# Designing an antibody Fv against NrdC thioredoxin

The target, viral NrdC thioredoxin: MLEVYGFDPLELECKPCLNAKRLLDVRGVNYVFLPIAKISKTEEHKVNKADLTRRAKEHGVVVTSMPQVFADGEYIGGFEELKMWVDANA

The starting Fv, numbered sequentially along each chain: VH: EVQLVQSGAEVKKPGSSVKVSCKASGGTFKNPLVSWVRQAPGQGLEWMGVIILRNRRKNYAQKFQGRVTITADESTSTAYMELSSLRSEDTAVYYCARLENIYISRFSWGQGTLVTVSS VL: NFMLTQPHSVSESPGKTVTISCTRSSGSISLDFMQWYQQRPGSAPTTVIYEGKKRSSGVPDRFSGSIDSSSNSASLTISGLKTEDEADYYCQSEDFSNYVAVFGGGTKLTVL

In silico complex, binder last:
Amino acid sequence: MLEVYGFDPLELECKPCLNAKRLLDVRGVNYVFLPIAKISKTEEHKVNKADLTRRAKEHGVVVTSMPQVFADGEYIGGFEELKMWVDANA
Amino acid sequence: EVQLVQSGAEVKKPGSSVKVSCKASGGTFKNPLVSWVRQAPGQGLEWMGVIILRNRRKNYAQKFQGRVTITADESTSTAYMELSSLRSEDTAVYYCARLENIYISRFSWGQGTLVTVSS
Amino acid sequence: NFMLTQPHSVSESPGKTVTISCTRSSGSISLDFMQWYQQRPGSAPTTVIYEGKKRSSGVPDRFSGSIDSSSNSASLTISGLKTEDEADYYCQSEDFSNYVAVFGGGTKLTVL
């Protein structure tokens, strides 16, 4: 199960976030999209941002870009790492 | 760019159905995102729906819900659009358009298929 | 959902410059998802600009795309107009949550 943290498209257009969704949709890989925003306006945004920050810290990562991807709870990286993961596992 | 070759023109009676095909040449549908767009005579482009083959996700424009079915056959690299309960207003050129690269928002278009609905 | 609005027609003389506008009704306009198509009579559309300002292969650099945030619009600009530029031009964007394509109504360019 992939977890994809990315900018909410209703708040901010994010080309790598869209490319991640397109890749997973086109390749038929199951995922959950977890929307965040630069300025959190909803409880969902606040929870997802807090969770991403905590989970990234647990893996020694400072979040500086989107998307950020976890596979079965393990951090795999951003969009480029997702591409490599899909090629290896799907 | 991938070449898309569509089936030939068709003449249909009101109330019947039409199924238009769109075959990708020089490649496979390994990563297919295919949209269908139509254009009535003298009118603009009208989006009908999309299919993502691998997970069979489909989305149809509300205007066509219940009348359109979009499918694909990965083994033949062919997508299909079927429109039922045809009316004279469905007279149009029907285009398929395929995402050339899943990371680039650029589509290749088929040559179009004229469907004429007349009594 | 949003709409894209284009002028119905524009005209200009050979050698001059024309700009075709495409105004988005709601939400912020973005270069990353704006396409421009050219369609000659009896032919399928062809992509001339994709992702706001990138030209398709074979499209001369006198074709350019741009964004104006203050009017929430995109523009296709054609300089050095030639008679072969006479065509219908469509802008297109998408709703990224569900892959819905949105087309402008089209603009007929006449080169006089």

All structures and changes in binding described here were predicted, not measured.

## Candidate 1: VH Y103K

When VH Y103K was introduced, the prediction was looser binding. In CDR-H3, the tyrosine had rested against target N19, L23, F79 and K83, whereas the lysine could not be placed reliably. A flexible, charged chain was probably a poor substitute for a broad ring on this partly hydrophobic patch. The starting design was kept.

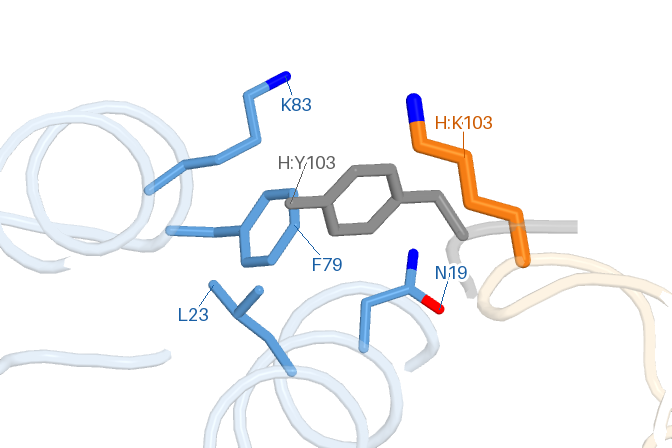
VH Y103K beside target N19, L23, F79 and K83, with the old side chain gray, the new one orange and target residues blue. Dashes in these pictures mark polar contacts in a single prediction; only those that persist from model to model count as bonds in the text.

## Candidate 2: VH I102P and VL L31R

In predicted binding, the variant with VH I102P and VL L31R was greatly improved. The CDR-H3 proline kept isoleucine's contacts with target L23 and V26 and added a backbone hydrogen bond to target R22. In CDR-L1, the leucine had made no lasting contact, while the arginine bonded to target E13 through its backbone.

Proline restricts backbone motion and may have held its loop in a suitable shape, although this candidate could not separate the two changes. Both were carried forward.

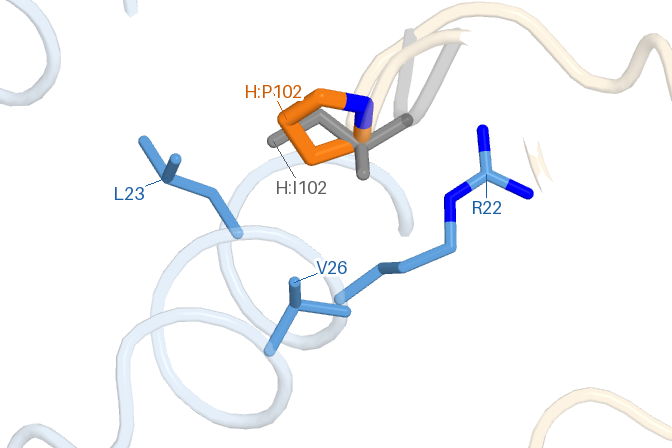
VH I102P with target R22, L23 and V26.

## Candidate 3: VH N55R

Once the binder took on VH N55R, the computed result was an improvement in binding. The CDR-H2 asparagine had hydrogen-bonded to the backbone of target D25. Arginine lay against target D25 and Y31, formed a salt bridge with that aspartate and reached the backbone of target V29, while VH I52 lost touch with target D25.

Arginine's long chain and charged tip can span several neighbours, but which contact mattered, if any single one did, was unclear. The change joined the best design so far.

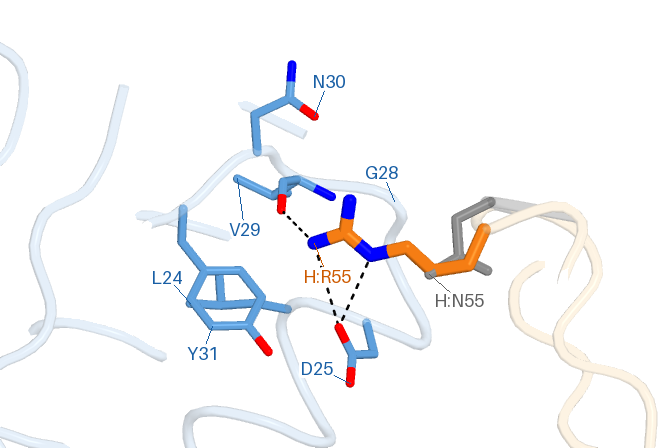
VH N55R among target residues including D25, V29 and Y31.

## Candidate 4: VL R31I and VL E51D

Together, VL R31I and VL E51D rendered the binder less potent in predicted binding. Isoleucine lost the arginine's backbone bond to target E13, while the shorter acid in CDR-L2 preserved the salt bridge with target K15. VL D32 also lost its backbone bond to target E13, and VH Y103 its packing against target N19.

A loosened CDR-L1 was a plausible cause, though the aspartate may have contributed. Neither change was kept.

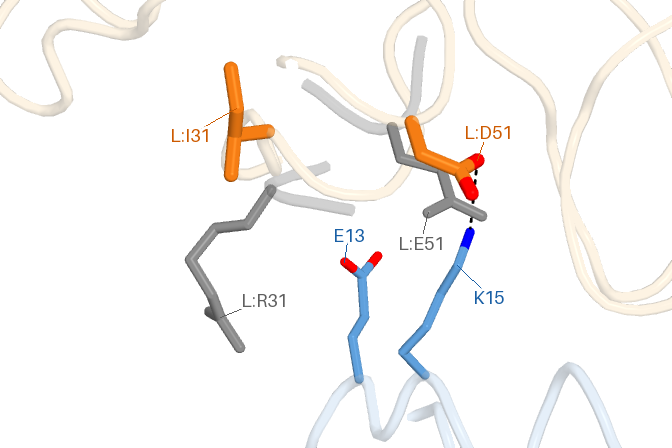
VL E51D and VL R31I with target E13 and K15.

## Candidate 5: VH R55K and VH I104L

Introducing VH R55K and VH I104L gave looser modelled binding. Lysine touched target D25 and G28 and still bonded to the backbone of target V29, but lacked arginine's salt bridge and its contact with target Y31. In CDR-H3, isoleucine had only grazed target R22, and leucine only grazed target N19 and R22.

Nearby, VH P102 lost its bond to target R22 and its contact with target V26. Either loop could therefore have been responsible, and both changes were dropped.

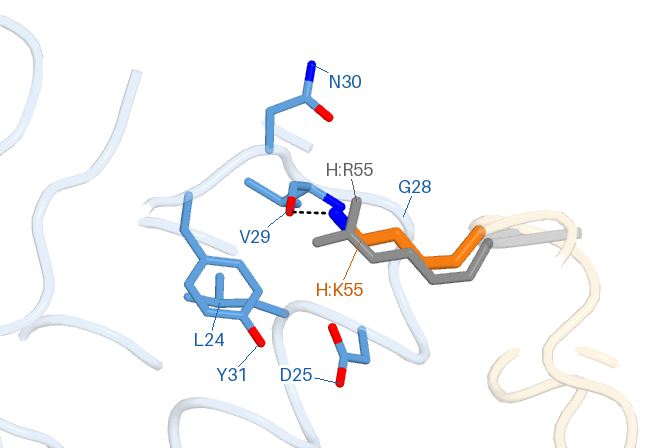
VH R55K near target D25, G28, V29 and Y31.

## Candidate 6: VL F33Y

Binding-wise, the VL F33Y variant was predicted to be severely impaired. The CDR-L1 phenylalanine had nestled against target E13, K15 and L18, whereas tyrosine lay against target R22. Across the interface, VH L33, P102 and Y103 each lost a contact.

The added hydroxyl needs both room and a polar partner, and it may have displaced the ring from a snug site. Phenylalanine stayed.

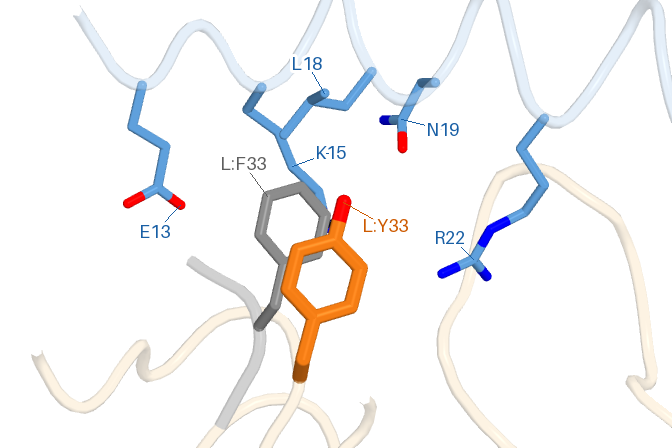
VL F33Y with target E13, K15, L18, N19 and R22.

## Candidate 7: VH R54V and VL Y99F

With VH R54V and VL Y99F in the binder, the expected result was a large loss of binding. The CDR-H2 arginine had leaned on target R27 and bonded to its backbone. The CDR-L3 tyrosine had touched target R22 and D25 and hydrogen-bonded to the latter.

Neither replacement could be positioned with confidence. Both removed side-chain hydrogen-bonding groups, a possible explanation, but their separate costs were unknown. The pair was discarded.

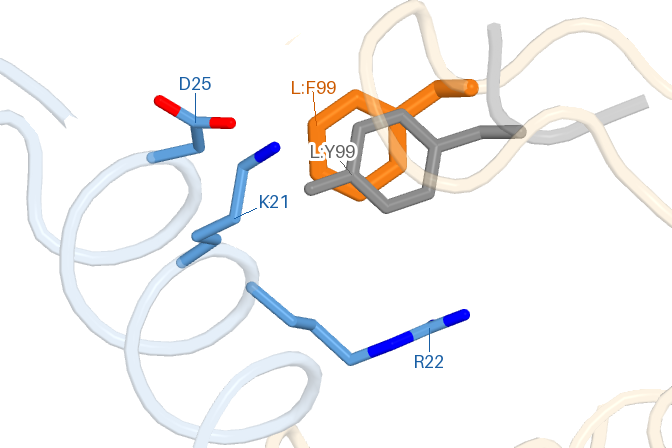
VL Y99F with target K21, R22 and D25.

## Candidate 8: VH N101E

VH N101E made the binder more potent in computed binding. Neither asparagine nor glutamate at this CDR-H3 position touched the target consistently, so direct contacts did not explain the gain. However, VH I104 acquired a backbone hydrogen bond to target R22, suggesting an indirect effect on loop shape. The glutamate was carried forward.

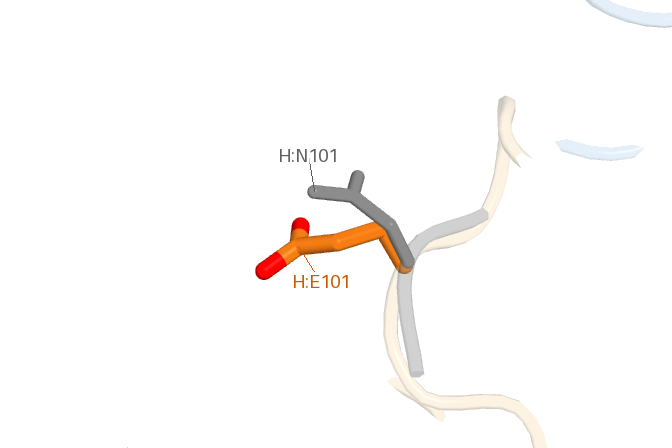
VH N101E, with no target residue near enough to be drawn.

## Candidate 9: VH L99K

When VH L99K was introduced, predicted binding became much looser. The CDR-H3 leucine had packed against target R22, and the position of the lysine was uncertain. Leucine can support an arginine without repelling it, whereas lysine probably brought a second positive charge too close. The leucine was retained.

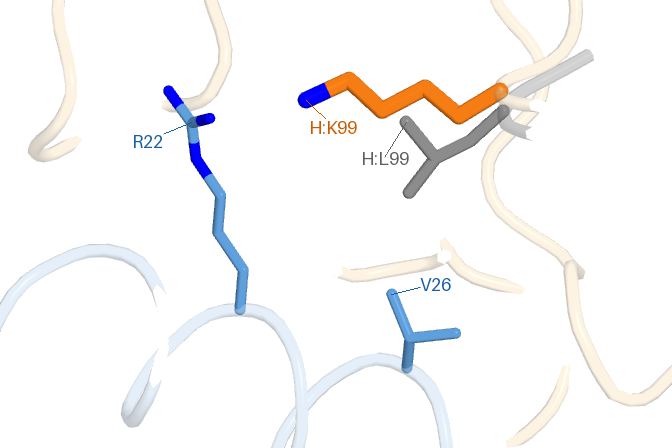
VH L99K with target R22 and V26.

## Candidate 10: VH P102I

In modelled binding, the VH P102I reversion was greatly impaired. Isoleucine touched target R22, L23 and V26 but lacked proline's backbone bond to target R22. VH I104 also lost its bond to that arginine, VH N31 its bond to target R27, and VL F33 its contact with target K15, although VH Y103 gained contact with target L23.

This single change isolated the value of the proline, which stayed. Since both residues covered the hydrophobic patch, its advantage probably lay in shaping the backbone.

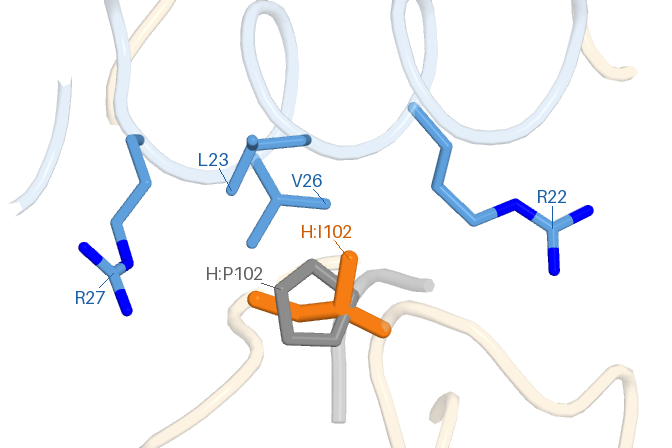
VH P102I with target R22, L23, V26 and R27.

## Candidate 11: VH R55N and VH P102I

When the binder took on both VH R55N and VH P102I, a large loss of binding was predicted. Asparagine traded arginine's wider network for a bond to the backbone of target D25. Isoleucine this time kept the backbone bond to target R22, yet VH N31, L33 and I104 all lost contacts.

Preserving that one bond was thus apparently not enough to offset the two reversions. Neither was adopted.

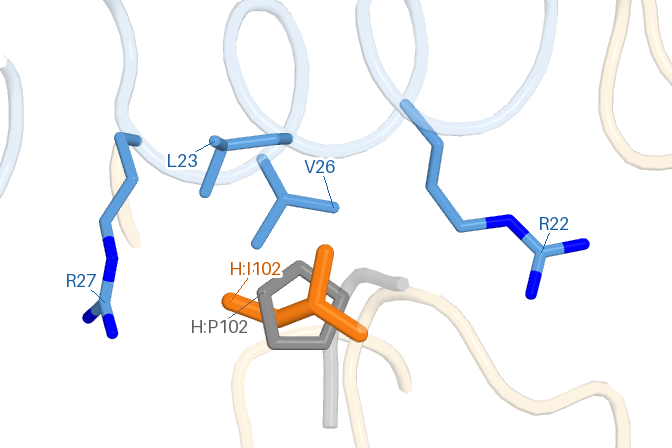
VH P102I in the double reversion, beside target R22, L23, V26 and R27.

## Candidate 12: VL Y99L

VL Y99L left the binder far less potent in predicted binding. Tyrosine had rested on target R22 and hydrogen-bonded to target D25, while leucine held no stable contact. Neighbouring VL F96 also came away from target L18.

Hydrophobicity alone seemed insufficient here. As the earlier pair containing VL Y99F had hinted, the site probably favored a ring that placed a hydroxyl near the aspartate. Tyrosine was kept.

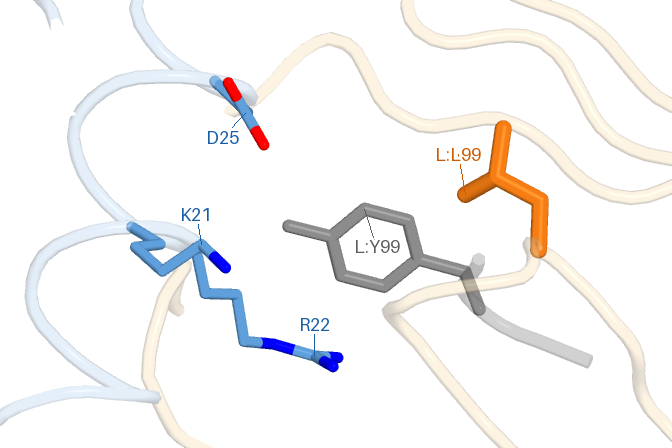
VL Y99L with target K21, R22 and D25.

## Candidate 13: VL E51Q

Introducing VL E51Q led to much looser computed binding. Glutamate had formed a salt bridge with target K15, which glutamine merely brushed. The backbone bonds from VH P102 and I104 to target R22 also disappeared.

Glutamine is about the size of glutamate but neutral, so the comparison pointed to the negative charge as the useful feature. The change was rejected.

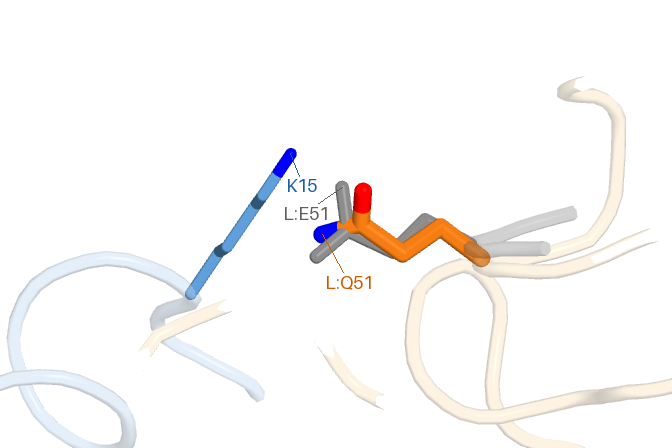
VL E51Q with target K15.

## Candidate 14: VL S30R

Binding-wise, the VL S30R variant was predicted to be impaired. The CDR-L1 serine had hydrogen-bonded to target E13, and arginine instead packed against it and formed a salt bridge. Meanwhile, backbone bonds vanished between VL R31 and target E13, VH Y103 and target N19, and VH I104 and target R22.

Accommodating the larger side chain seemingly cost more than the charge pair returned. Serine remained.

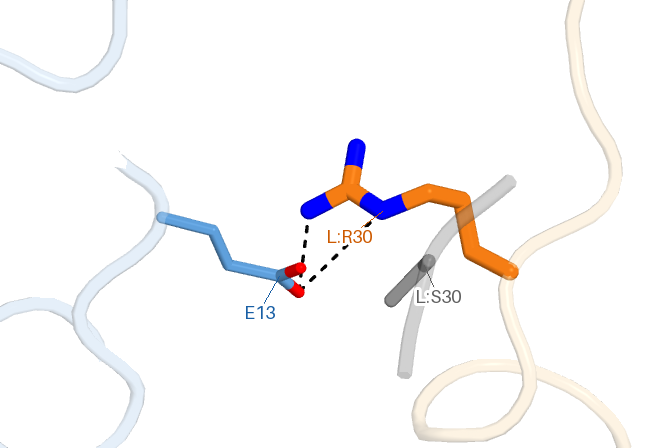
VL S30R with target E13.

## Candidate 15: VL D32G

Once the binder carried VL D32G, the modelled result was a large loss of binding. Despite lying near the like charge of target E13, the aspartate had made a backbone bond to it and had touched target K15. Glycine maintained neither contact. VL S30 and R31 also lost their bonds to target E13, and VH N31 its bond to target R27, while VL F33 gained contact with target N19.

Glycine's flexibility may have unsettled CDR-L1 as a whole. The aspartate stayed.

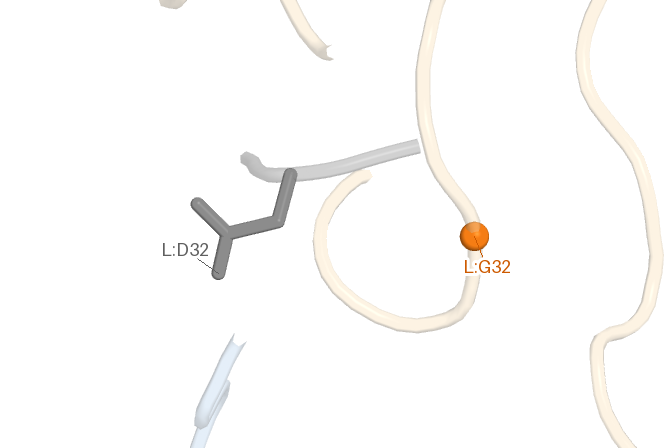
VL D32G, with the old binder overlaid on the new pose and no target residue close enough to draw.

## Candidate 16: VH R55S

VH R55S rendered the binder neither clearly more nor clearly less potent in predicted binding. Serine touched target D25 and bonded to its backbone, giving up the salt bridge and the contacts with target V29 and Y31. VH N31 also lost its bond to target R27.

The salt bridge therefore appeared dispensable, and the contacts did not explain why serine matched arginine when asparagine had not. With no clear gain, the best design so far kept arginine.

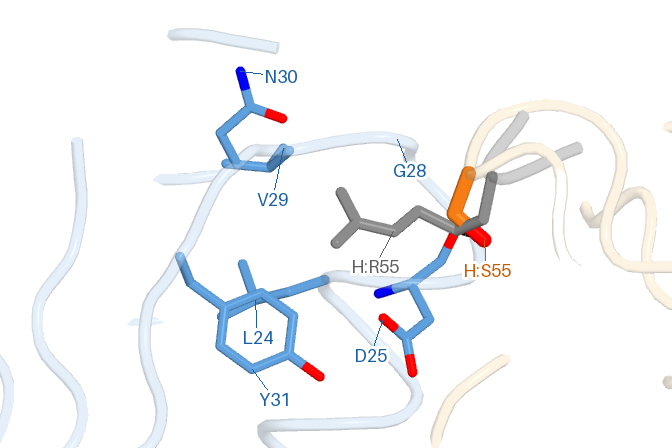
VH R55S near target D25, V29 and Y31.

## Candidate 17: VL E51W

When VL E51W was introduced, the prediction was far looser binding. Tryptophan scarcely reached target K15, the glutamate's salt-bridge partner. In CDR-H3, VH Y103 lost its backbone bond to target N19, and VH I104 and S105 their bonds to target R22.

As with glutamine, the missing charge was a likely cause, perhaps compounded here by bulk. Glutamate was retained.

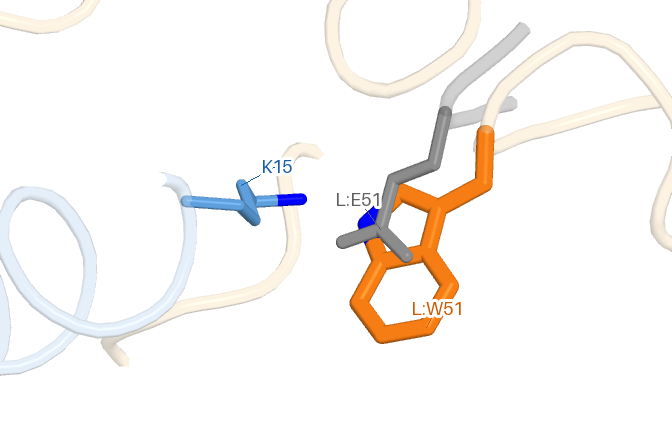
VL E51W with target K15.

## The final design and what the target wanted

The best design overall was candidate 8, which carried VH N55R, VH N101E, VH I102P and VL L31R. Its predicted binding was far better than that of the starting design, and its interface was modelled with moderate confidence.

Its sequence: VH: EVQLVQSGAEVKKPGSSVKVSCKASGGTFKNPLVSWVRQAPGQGLEWMGVIILRRRRKNYAQKFQGRVTITADESTSTAYMELSSLRSEDTAVYYCARLEEPYISRFSWGQGTLVTVSS VL: NFMLTQPHSVSESPGKTVTISCTRSSGSISRDFMQWYQQRPGSAPTTVIYEGKKRSSGVPDRFSGSIDSSSNSASLTISGLKTEDEADYYCQSEDFSNYVAVFGGGTKLTVL

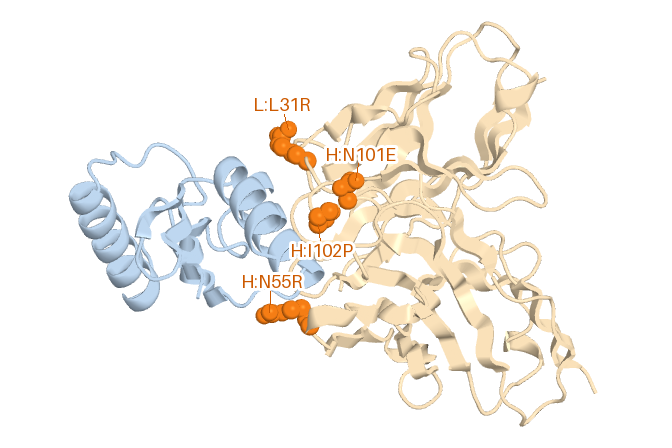
The whole final complex, with the target pale blue, the binder pale orange and side chains that differ from the start shown as orange spheres.

The predictions favored a binder that surrounded target R22 and covered the helical surface beside it. This called for nonpolar leucine at VH 99, rigid proline at VH 102, an aromatic ring at VH 103 and tyrosine at VL 99, reaching target D25. Glutamate at VH 101 helped, apparently indirectly. Salt bridges from VL E94 to target R22 and from VH R57 to target D25 were also present, though untested.

Around target E13 and K15, the predictions favored small, polar VL S30, aspartate at VL 32, phenylalanine at VL 33 and an acid at VL 51. VL R31 bonded to this patch too, but was never changed alone. Near target D25, VH 55 accepted either arginine or serine.

The changes they disfavored were lysine at VH 99 or 103, a neutral residue at VL 51, leucine at VL 99, glycine at VL 32, and extra bulk at VL 30 or 33, even when it offered a new contact.